# Mutations in a minibinder against a putative rRNA methyltransferase

The starting design was a helical minibinder of 88 residues, modeled against the putative ribosomal RNA large subunit methyltransferase H from Methanomicrobiales. All structures and outcomes were computed, so any statement about binding is a prediction, not a measurement.

Target: MMQIRIIAVGKARESWQKEGIADFIRRLSPYATVSMTDVPDQPSASSPGERRKAIAREGEALLAAAGKKPGLVLALDPSGTGMTSEAFAGFLQRSMIEGSSTLTFLIGGAEGLSEEIRSRSDHLLSLSQMTFTHTMVRLFLLEQIYRGFRIIRGEPYHR

Starting design: SFLEAMEKLFREAAGVVKTPEQFRALVSFMSGVNNFFQEGKLSEEDIDKIGEDIAKKDKDPEFQKMIRALVEQLKANFREYEARVAAQ

Computed backbone of the complex, before any changes:
Amino acid sequence: MMQIRIIAVGKARESWQKEGIADFIRRLSPYATVSMTDVPDQPSASSPGERRKAIAREGEALLAAAGKKPGLVLALDPSGTGMTSEAFAGFLQRSMIEGSSTLTFLIGGAEGLSEEIRSRSDHLLSLSQMTFTHTMVRLFLLEQIYRGFRIIRGEPYHR
Amino acid sequence: SFLEAMEKLFREAAGVVKTPEQFRALVSFMSGVNNFFQEGKLSEEDIDKIGEDIAKKDKDPEFQKMIRALVEQLKANFREYEARVAAQ
Repeated sequence: MMQIRIIAVGKARESWQKEGIADFIRRLSPYATVSMTDVPDQPSASSPGERRKAIAREGEALLAAAGKKPGLVLALDPSGTGMTSEAFAGFLQRSMIEGSSTLTFLIGGAEGLSEEIRSRSDHLLSLSQMTFTHTMVRLFLLEQIYRGFRIIRGEPYHR
Repeated sequence: SFLEAMEKLFREAAGVVKTPEQFRALVSFMSGVNNFFQEGKLSEEDIDKIGEDIAKKDKDPEFQKMIRALVEQLKANFREYEARVAAQ
């Protein structure tokens, strides 16, 4: 069974967000083992220098939490490749067939991802949801993953 | 902006949905509209179609009414967005 790890800067703060994340993970259990790990965000930066340090510290925390597990690492970044739901389903299916047992998704904080994260990731992915708050992107990523598996299985789901 | 309007409407609706199935449907609705918007392809017809697809999957009349109200609100916000773009 495929493992999907989602490692995100910050945390979901609202109860409905937490409950929604848990419910999506439960609904994914027939298709994949999905986990969510939060790493600390940094205080709001007041200068470009402080912003760069905050982004770097968040990147270090993401890399430490990701570790050296085998498998593909995908960073969610607005500059990344956009995918339709069908293309993303194809990516998931190819990953399973090619023996990638683990996919790791990295989600940055409000200031975005460090260059180290972008350069070390196997793919930069844009899900077109990156303009919302970083907390809401967790739910949208989980929804896109779920939609992808429904497409793979030929099960009814929205566009 | 249109995205700020979407986020506000999502937060309000998320606070009143009653079941996990309704919450997932709400997320799917908003994600679908956002996908079209980010690709520069969103139309009012797309909002209508996505909304009806979501509403028909849940038999709760209050949920259906909420989704249809969101559709009308998003269409109004989208018209305002389009008017702003056209005026530039």

The binder's first helix lay against target Trp16, Thr133, Met136 and Leu139. Its second crossed the target's helices at Phe24, Phe140 and Glu143, and its third reached target His158 and Arg159. Each candidate was made from, and compared with, the best design so far, called the working design.

## F23Y, I54K and K57R

Together, F23Y, I54K and K57R were computed to be unfavorable. Binder Phe23 had packed against target Trp16, Gly20 and Leu139, whereas tyrosine kept only Trp16. Both third-helix substitutions lost contact with target His158, so no single cause stood out.

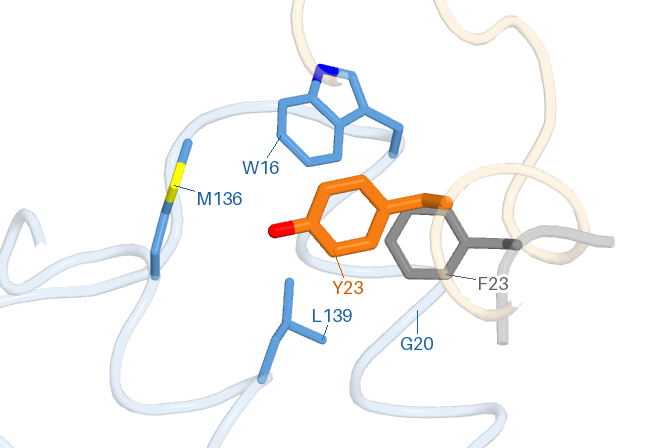
F23Y near target Trp16, Gly20 and Leu139, with the old side chain gray, the new one orange and target residues blue. The close-ups each come from a single predicted structure, whose polar contacts are dashed; the description keeps to bonds found in a majority of the models.

## M6E, E7D and S31L

The candidate carrying M6E, E7D and S31L was computed to be strongly unfavorable and could not be placed reliably. Binder Glu7 had rested on target Thr133 and Met136, and Ser31 had hydrogen-bonded to target Glu143 and Gln144; Met6 had no stable contact. Leucine may have been too long for position 31, though this was not isolated.

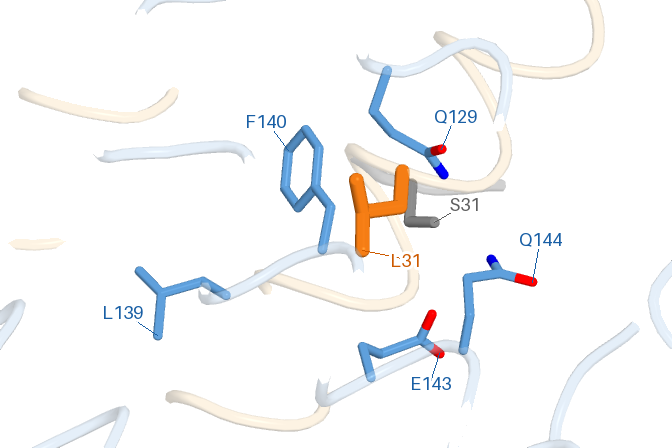
S31L, laid onto the earlier design's pose, near target Phe140, Glu143 and Gln144.

## R24K

R24K alone was computed to be strongly unfavorable, leaving the binding mode uncertain. Binder Arg24 had formed a salt bridge with target Asp23 and packed against target Phe24 and Arg27. Since lysine kept the charge, arginine's broad, flat end may have mattered more.

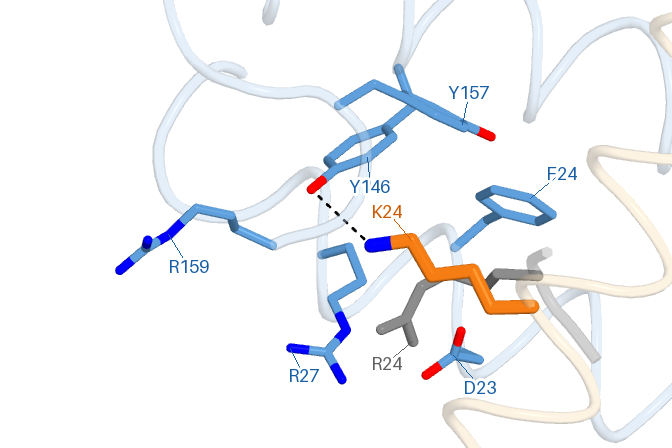
R24K beside target Asp23, Phe24 and Arg27.

## I50V

I50V was computed to be neutral and was not kept. The shorter valine lost the binder's contact from this position to target Arg159, suggesting that it contributed little.

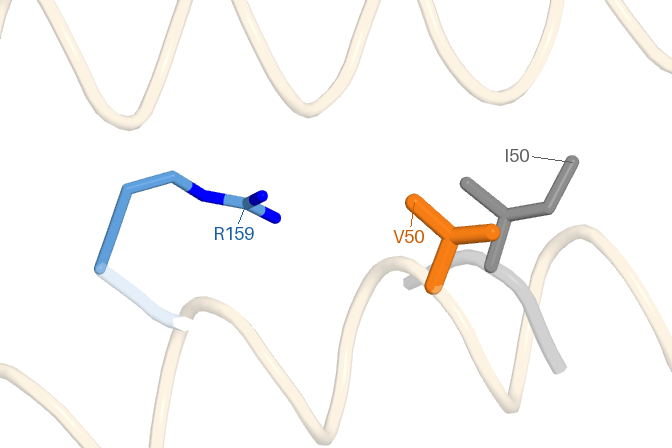
I50V beside target Arg159.

## F23W

On its own, F23W was computed to be unfavorable. Like tyrosine, tryptophan retained target Trp16 but lost Gly20 and Leu139. New binder contacts with target Met130 and Phe140 did not compensate. The site probably suited a ring no larger than phenylalanine's.

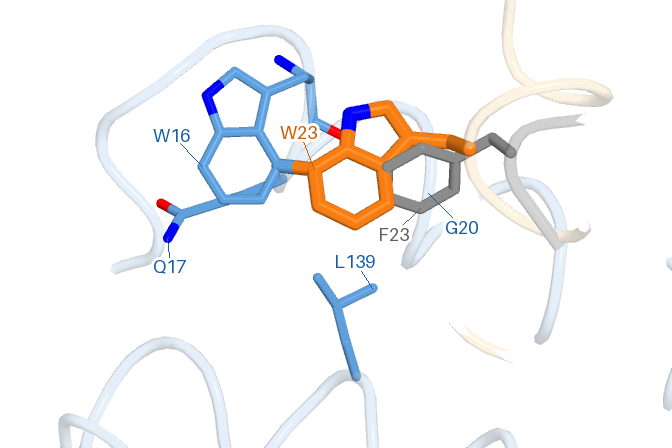
F23W near target Trp16, Gly20 and Leu139.

## R11H, R24Q and D53S

Combining R11H, R24Q and D53S was computed to be strongly unfavorable, and no dependable pose emerged. Binder Arg11 and Asp53 had only grazed the target, making the loss of the well-packed Arg24 the likeliest cause.

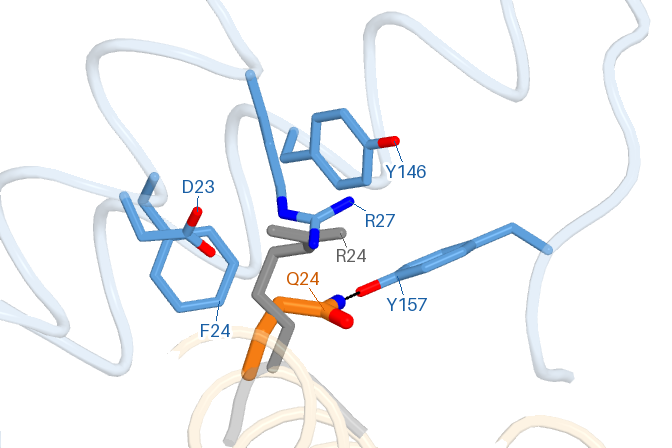
R24Q beside target Asp23, Phe24 and Arg27.

## S28A

S28A was computed to be strongly favorable and became the working design. Binder Ser28 had hydrogen-bonded to target Glu143. Alanine instead packed against Glu143 and His158 and made a backbone hydrogen bond to target Arg147, while binder Asp53 gained a hydrogen bond to His158. Close packing was apparently worth more here than the hydroxyl, which is costly to strip of water.

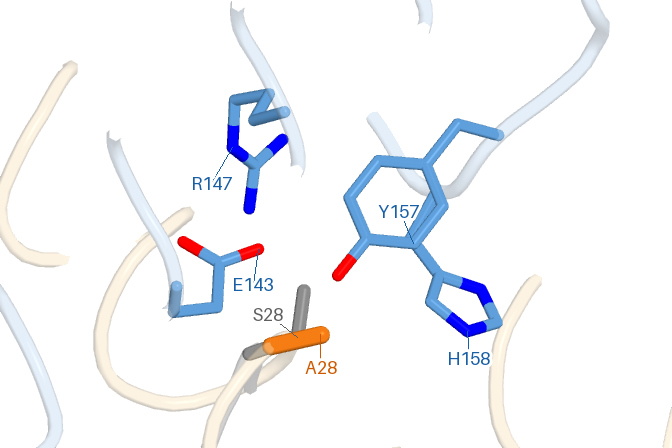
S28A among target Glu143, Arg147 and His158.

## G15P, S31V and N77A

The combination of G15P, S31V and N77A was computed to be favorable and was carried forward. Binder Pro15 reached target Trp16, where glycine had made no stable contact. Val31 traded serine's hydrogen bonds for packing against target Phe140, Glu143 and Gln144, while position 77 stayed off the interface. The added nonpolar contact plausibly helped, but no mutation was tested separately.

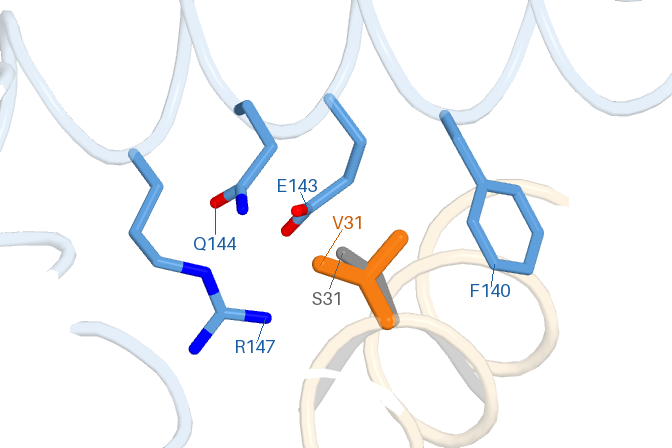
S31V near target Phe140, Glu143 and Gln144.

## E4A, P15V and M30I

E4A, P15V and M30I were jointly computed to be strongly unfavorable. Binder Val15 and Ile30 kept their predecessors' partners, target Trp16 and Phe140, and Ala4 lost only a marginal contact. However, binder Val27, Ala28 and Asn34 lost packing against target Leu139, Glu143 and Phe140, respectively, suggesting that the second helix sat less snugly.

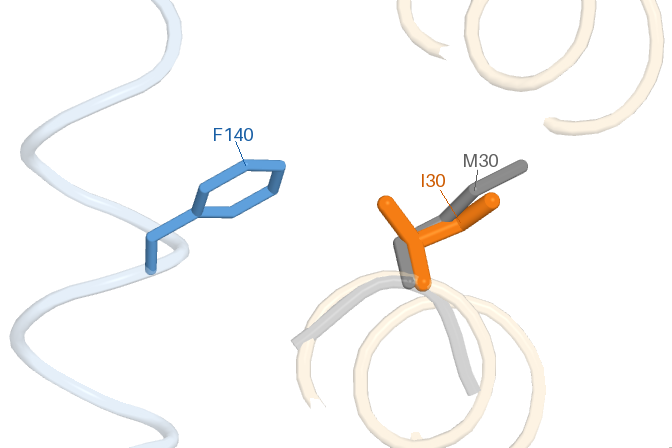
M30I beside target Phe140.

## E4I, P15F and D53Q

With E4I, P15F and D53Q, the change was computed to be strongly unfavorable. Binder Phe15 still met target Trp16, Gln53 still met Arg159, and Ile4 had no stable partner. The cost may have arisen elsewhere: binder Glu7 lost its hydrogen bond to the target Thr133 backbone, and binder Phe23 and Val27 lost target Phe24 and Leu139, respectively.

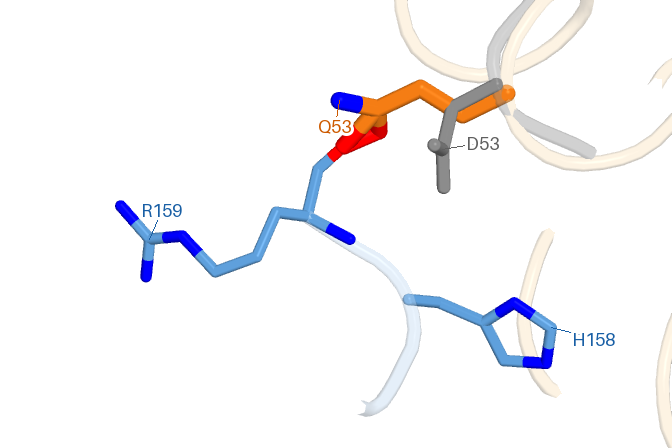
D53Q near target His158 and Arg159.

## L3F, M30Y and E39L

Introducing L3F, M30Y and E39L was computed to be unfavorable. The binder's new rings kept the old partners, target Met130 and Phe132 for position 3 and Phe140 for position 30, and Leu39 packed on target Thr84. These contacts did not explain the decline.

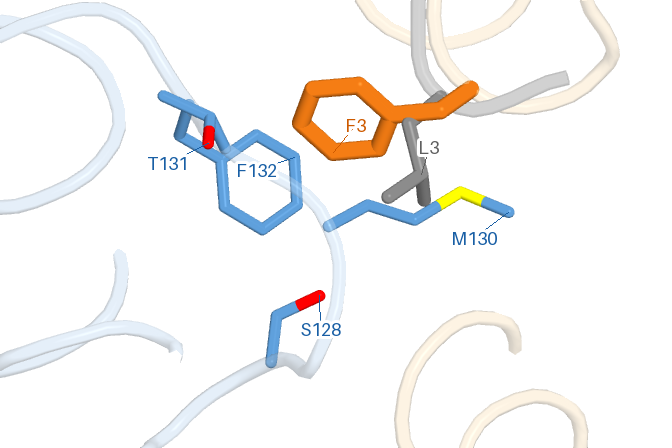
L3F near target Met130 and Phe132.

## R24T, A28V and E39A

R24T with A28V and E39A was computed to be strongly unfavorable. Binder Thr24 replaced the salt bridge to target Asp23 with a hydrogen bond and no longer reached Arg27. Val28 packed against target Tyr157 and His158 but lost Glu143 and Arg147, and Ala39 gave up a faint contact. The smaller residue at position 24 may have left its site underfilled.

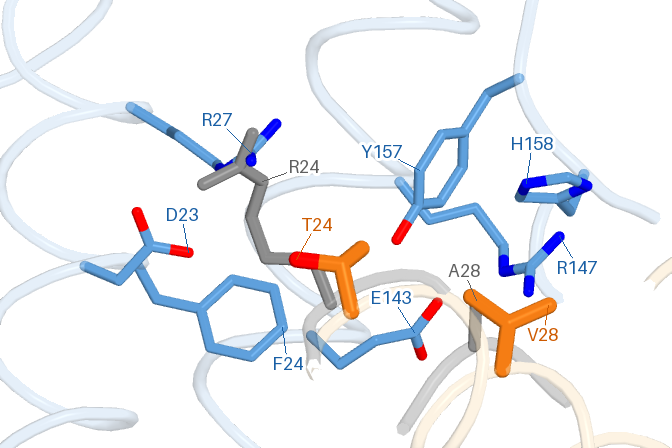
R24T and A28V near target Asp23, Phe24, Glu143 and Tyr157.

## A14G

The effect of A14G was computed to be neutral, so alanine stayed. Glycine only brushed target Trp16, against which binder Ala14 had packed. That methyl group appeared dispensable, perhaps because neighboring binder residues also covered the ring.

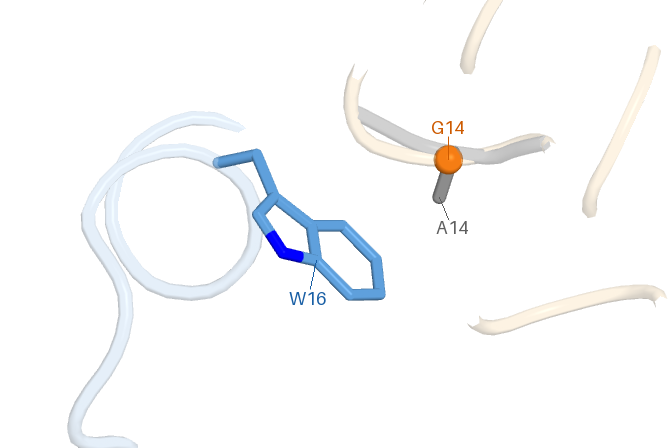
A14G beside target Trp16.

## R11K, A28Q and E39K

As a group, R11K, A28Q and E39K were computed to be strongly unfavorable. Binder Lys11 lost arginine's salt bridge to target Glu14, and Lys39 had no stable contact. Gln28 kept target Glu143 and Arg147 but lost His158, as did binder Ile54. Either the missing charge pair or the longer, polar residue at position 28 could have contributed.

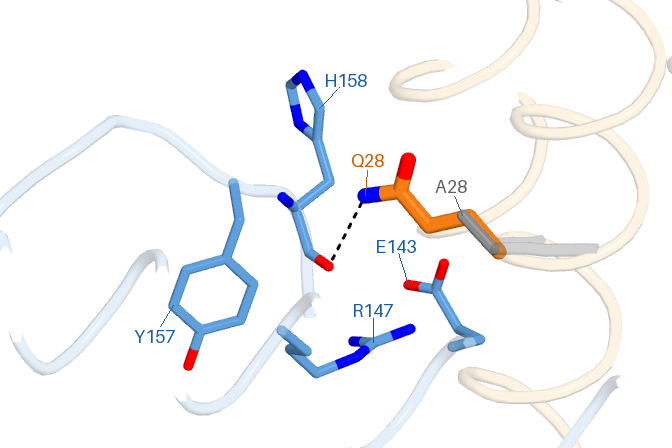
A28Q among target Glu143, Arg147 and His158.

## V27F, V31M and K49E

The set V27F, V31M and K49E was computed to be strongly unfavorable. Binder Phe27 exchanged target Phe24 for Phe140, Met31 lost target Glu143 and Gln144, and Glu49 formed no stable pair with target Arg159. Binder Leu3 also lost target Met130 and Phe132, suggesting that the added bulk shifted the binder.

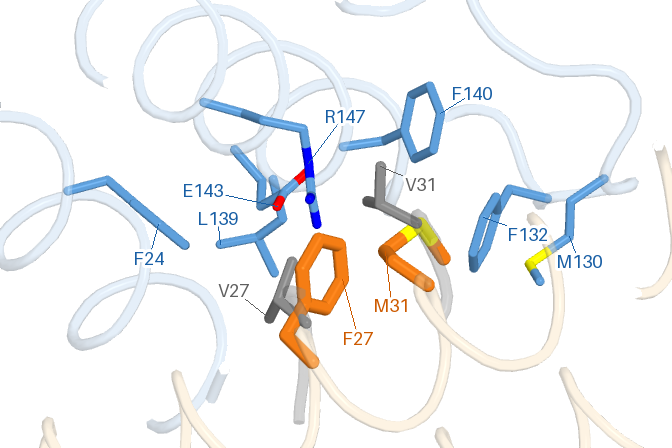
V31M and V27F near target Phe24, Leu139, Phe140 and Glu143.

## F10L, R24K and N35I

Applied together, F10L, R24K and N35I were computed to be strongly unfavorable, with no trustworthy placement. Binder Phe10 had packed against target Trp16, Met136 and Leu139, and Asn35 had hydrogen-bonded to target Ser85 and Gln144. Because R24K alone had done similar damage, little could be inferred about the other two.

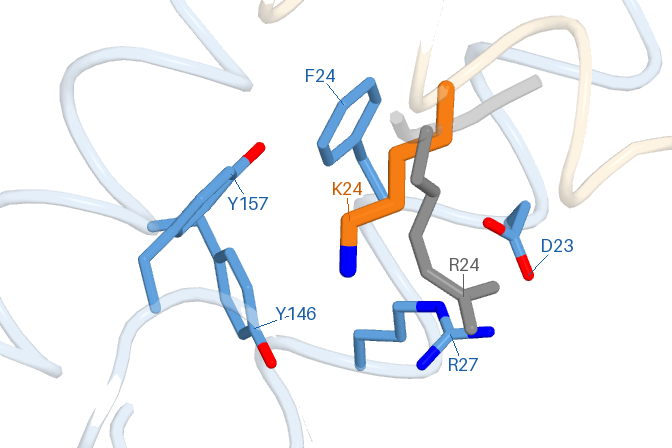
R24K beside target Asp23, Phe24 and Arg27.

## L3A, G32D and N35L

L3A, G32D and N35L were computed to be favorable in combination and entered the working design. Binder Asp32 formed a salt bridge with target Arg147, which glycine had only grazed. Ala3 retained target Met130 and Phe132, and binder Phe2 and Met6 joined it on that loop. Leu35 gave up asparagine's hydrogen bonds, and Ala28 lost its backbone bond to Arg147. The new charge pair and loop packing may have outweighed these losses.

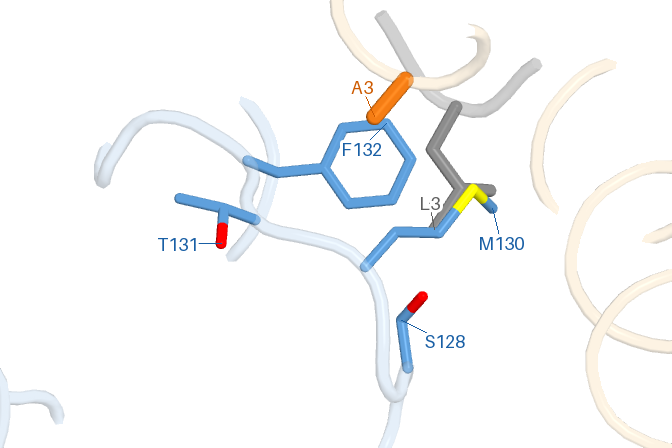
L3A near target Met130 and Phe132.

## P15I, R24F and A28V

The net effect of P15I, R24F and A28V was computed to be neutral, and they were not adopted. Binder Ile15 still packed on target Trp16, and Val28 added target Tyr157 and His158 to its Glu143 contact. Phenylalanine at position 24 lost the Asp23 salt bridge but packed against target Phe24, Arg27, Tyr146 and Tyr157. A flat ring could apparently stand in for arginine, at least alongside these mutations.

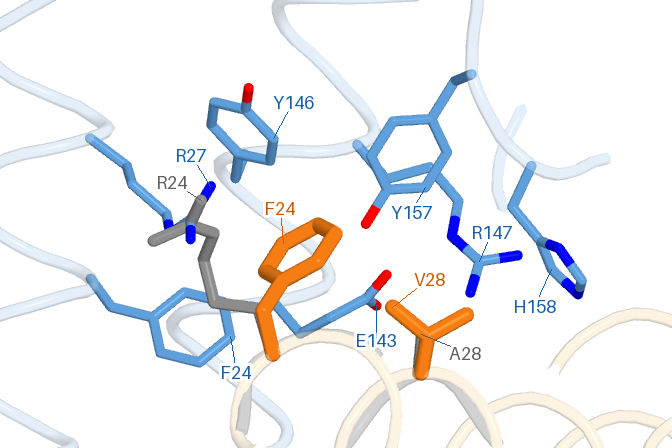
R24F and A28V near target Phe24, Arg27, Tyr146 and Tyr157.

## The final design and what the predictions favored

The best design carried L3A, G15P, S28A, S31V, G32D, N35L and N77A. Relative to the start, it was computed to be strongly favorable, with a confidently predicted interface.

Final design: SFAEAMEKLFREAAPVVKTPEQFRALVAFMVDVNLFFQEGKLSEEDIDKIGEDIAKKDKDPEFQKMIRALVEQLKAAFREYEARVAAQ

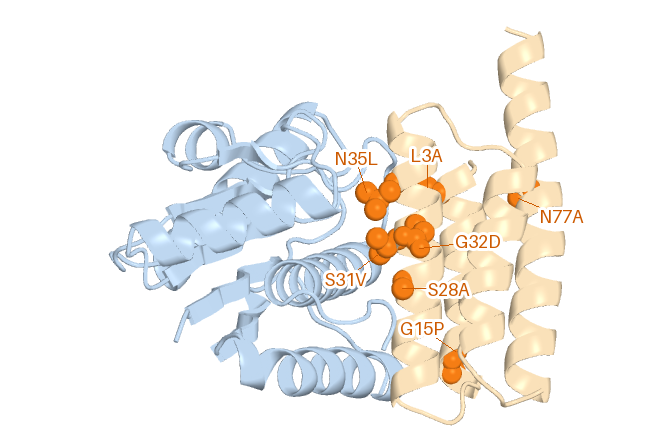
The final complex, with the target pale blue, the binder pale orange and side chains that differ from the start as orange spheres.

The predictions favored nonpolar cover of target Trp16 and Leu139, supplied by binder Phe10 and Phe23, with Pro15 also on Trp16. Larger rings at position 23 fared worse. Binder position 24 appeared to need a large, flat side chain against target Phe24 and Arg27: arginine or possibly phenylalanine, rather than lysine, glutamine or threonine.

Around target Phe140 and Glu143, the models preferred compact nonpolar residues at binder positions 27, 28 and 31, with Ala28 the only gain shown in isolation. Longer side chains there, and replacements of binder Met30, occurred only in unfavorable combinations. An acidic residue facing target Arg147 and alanine against target Met130 and Phe132 were favored as part of one set, while trimming binder positions 14 and 50 made little predicted difference.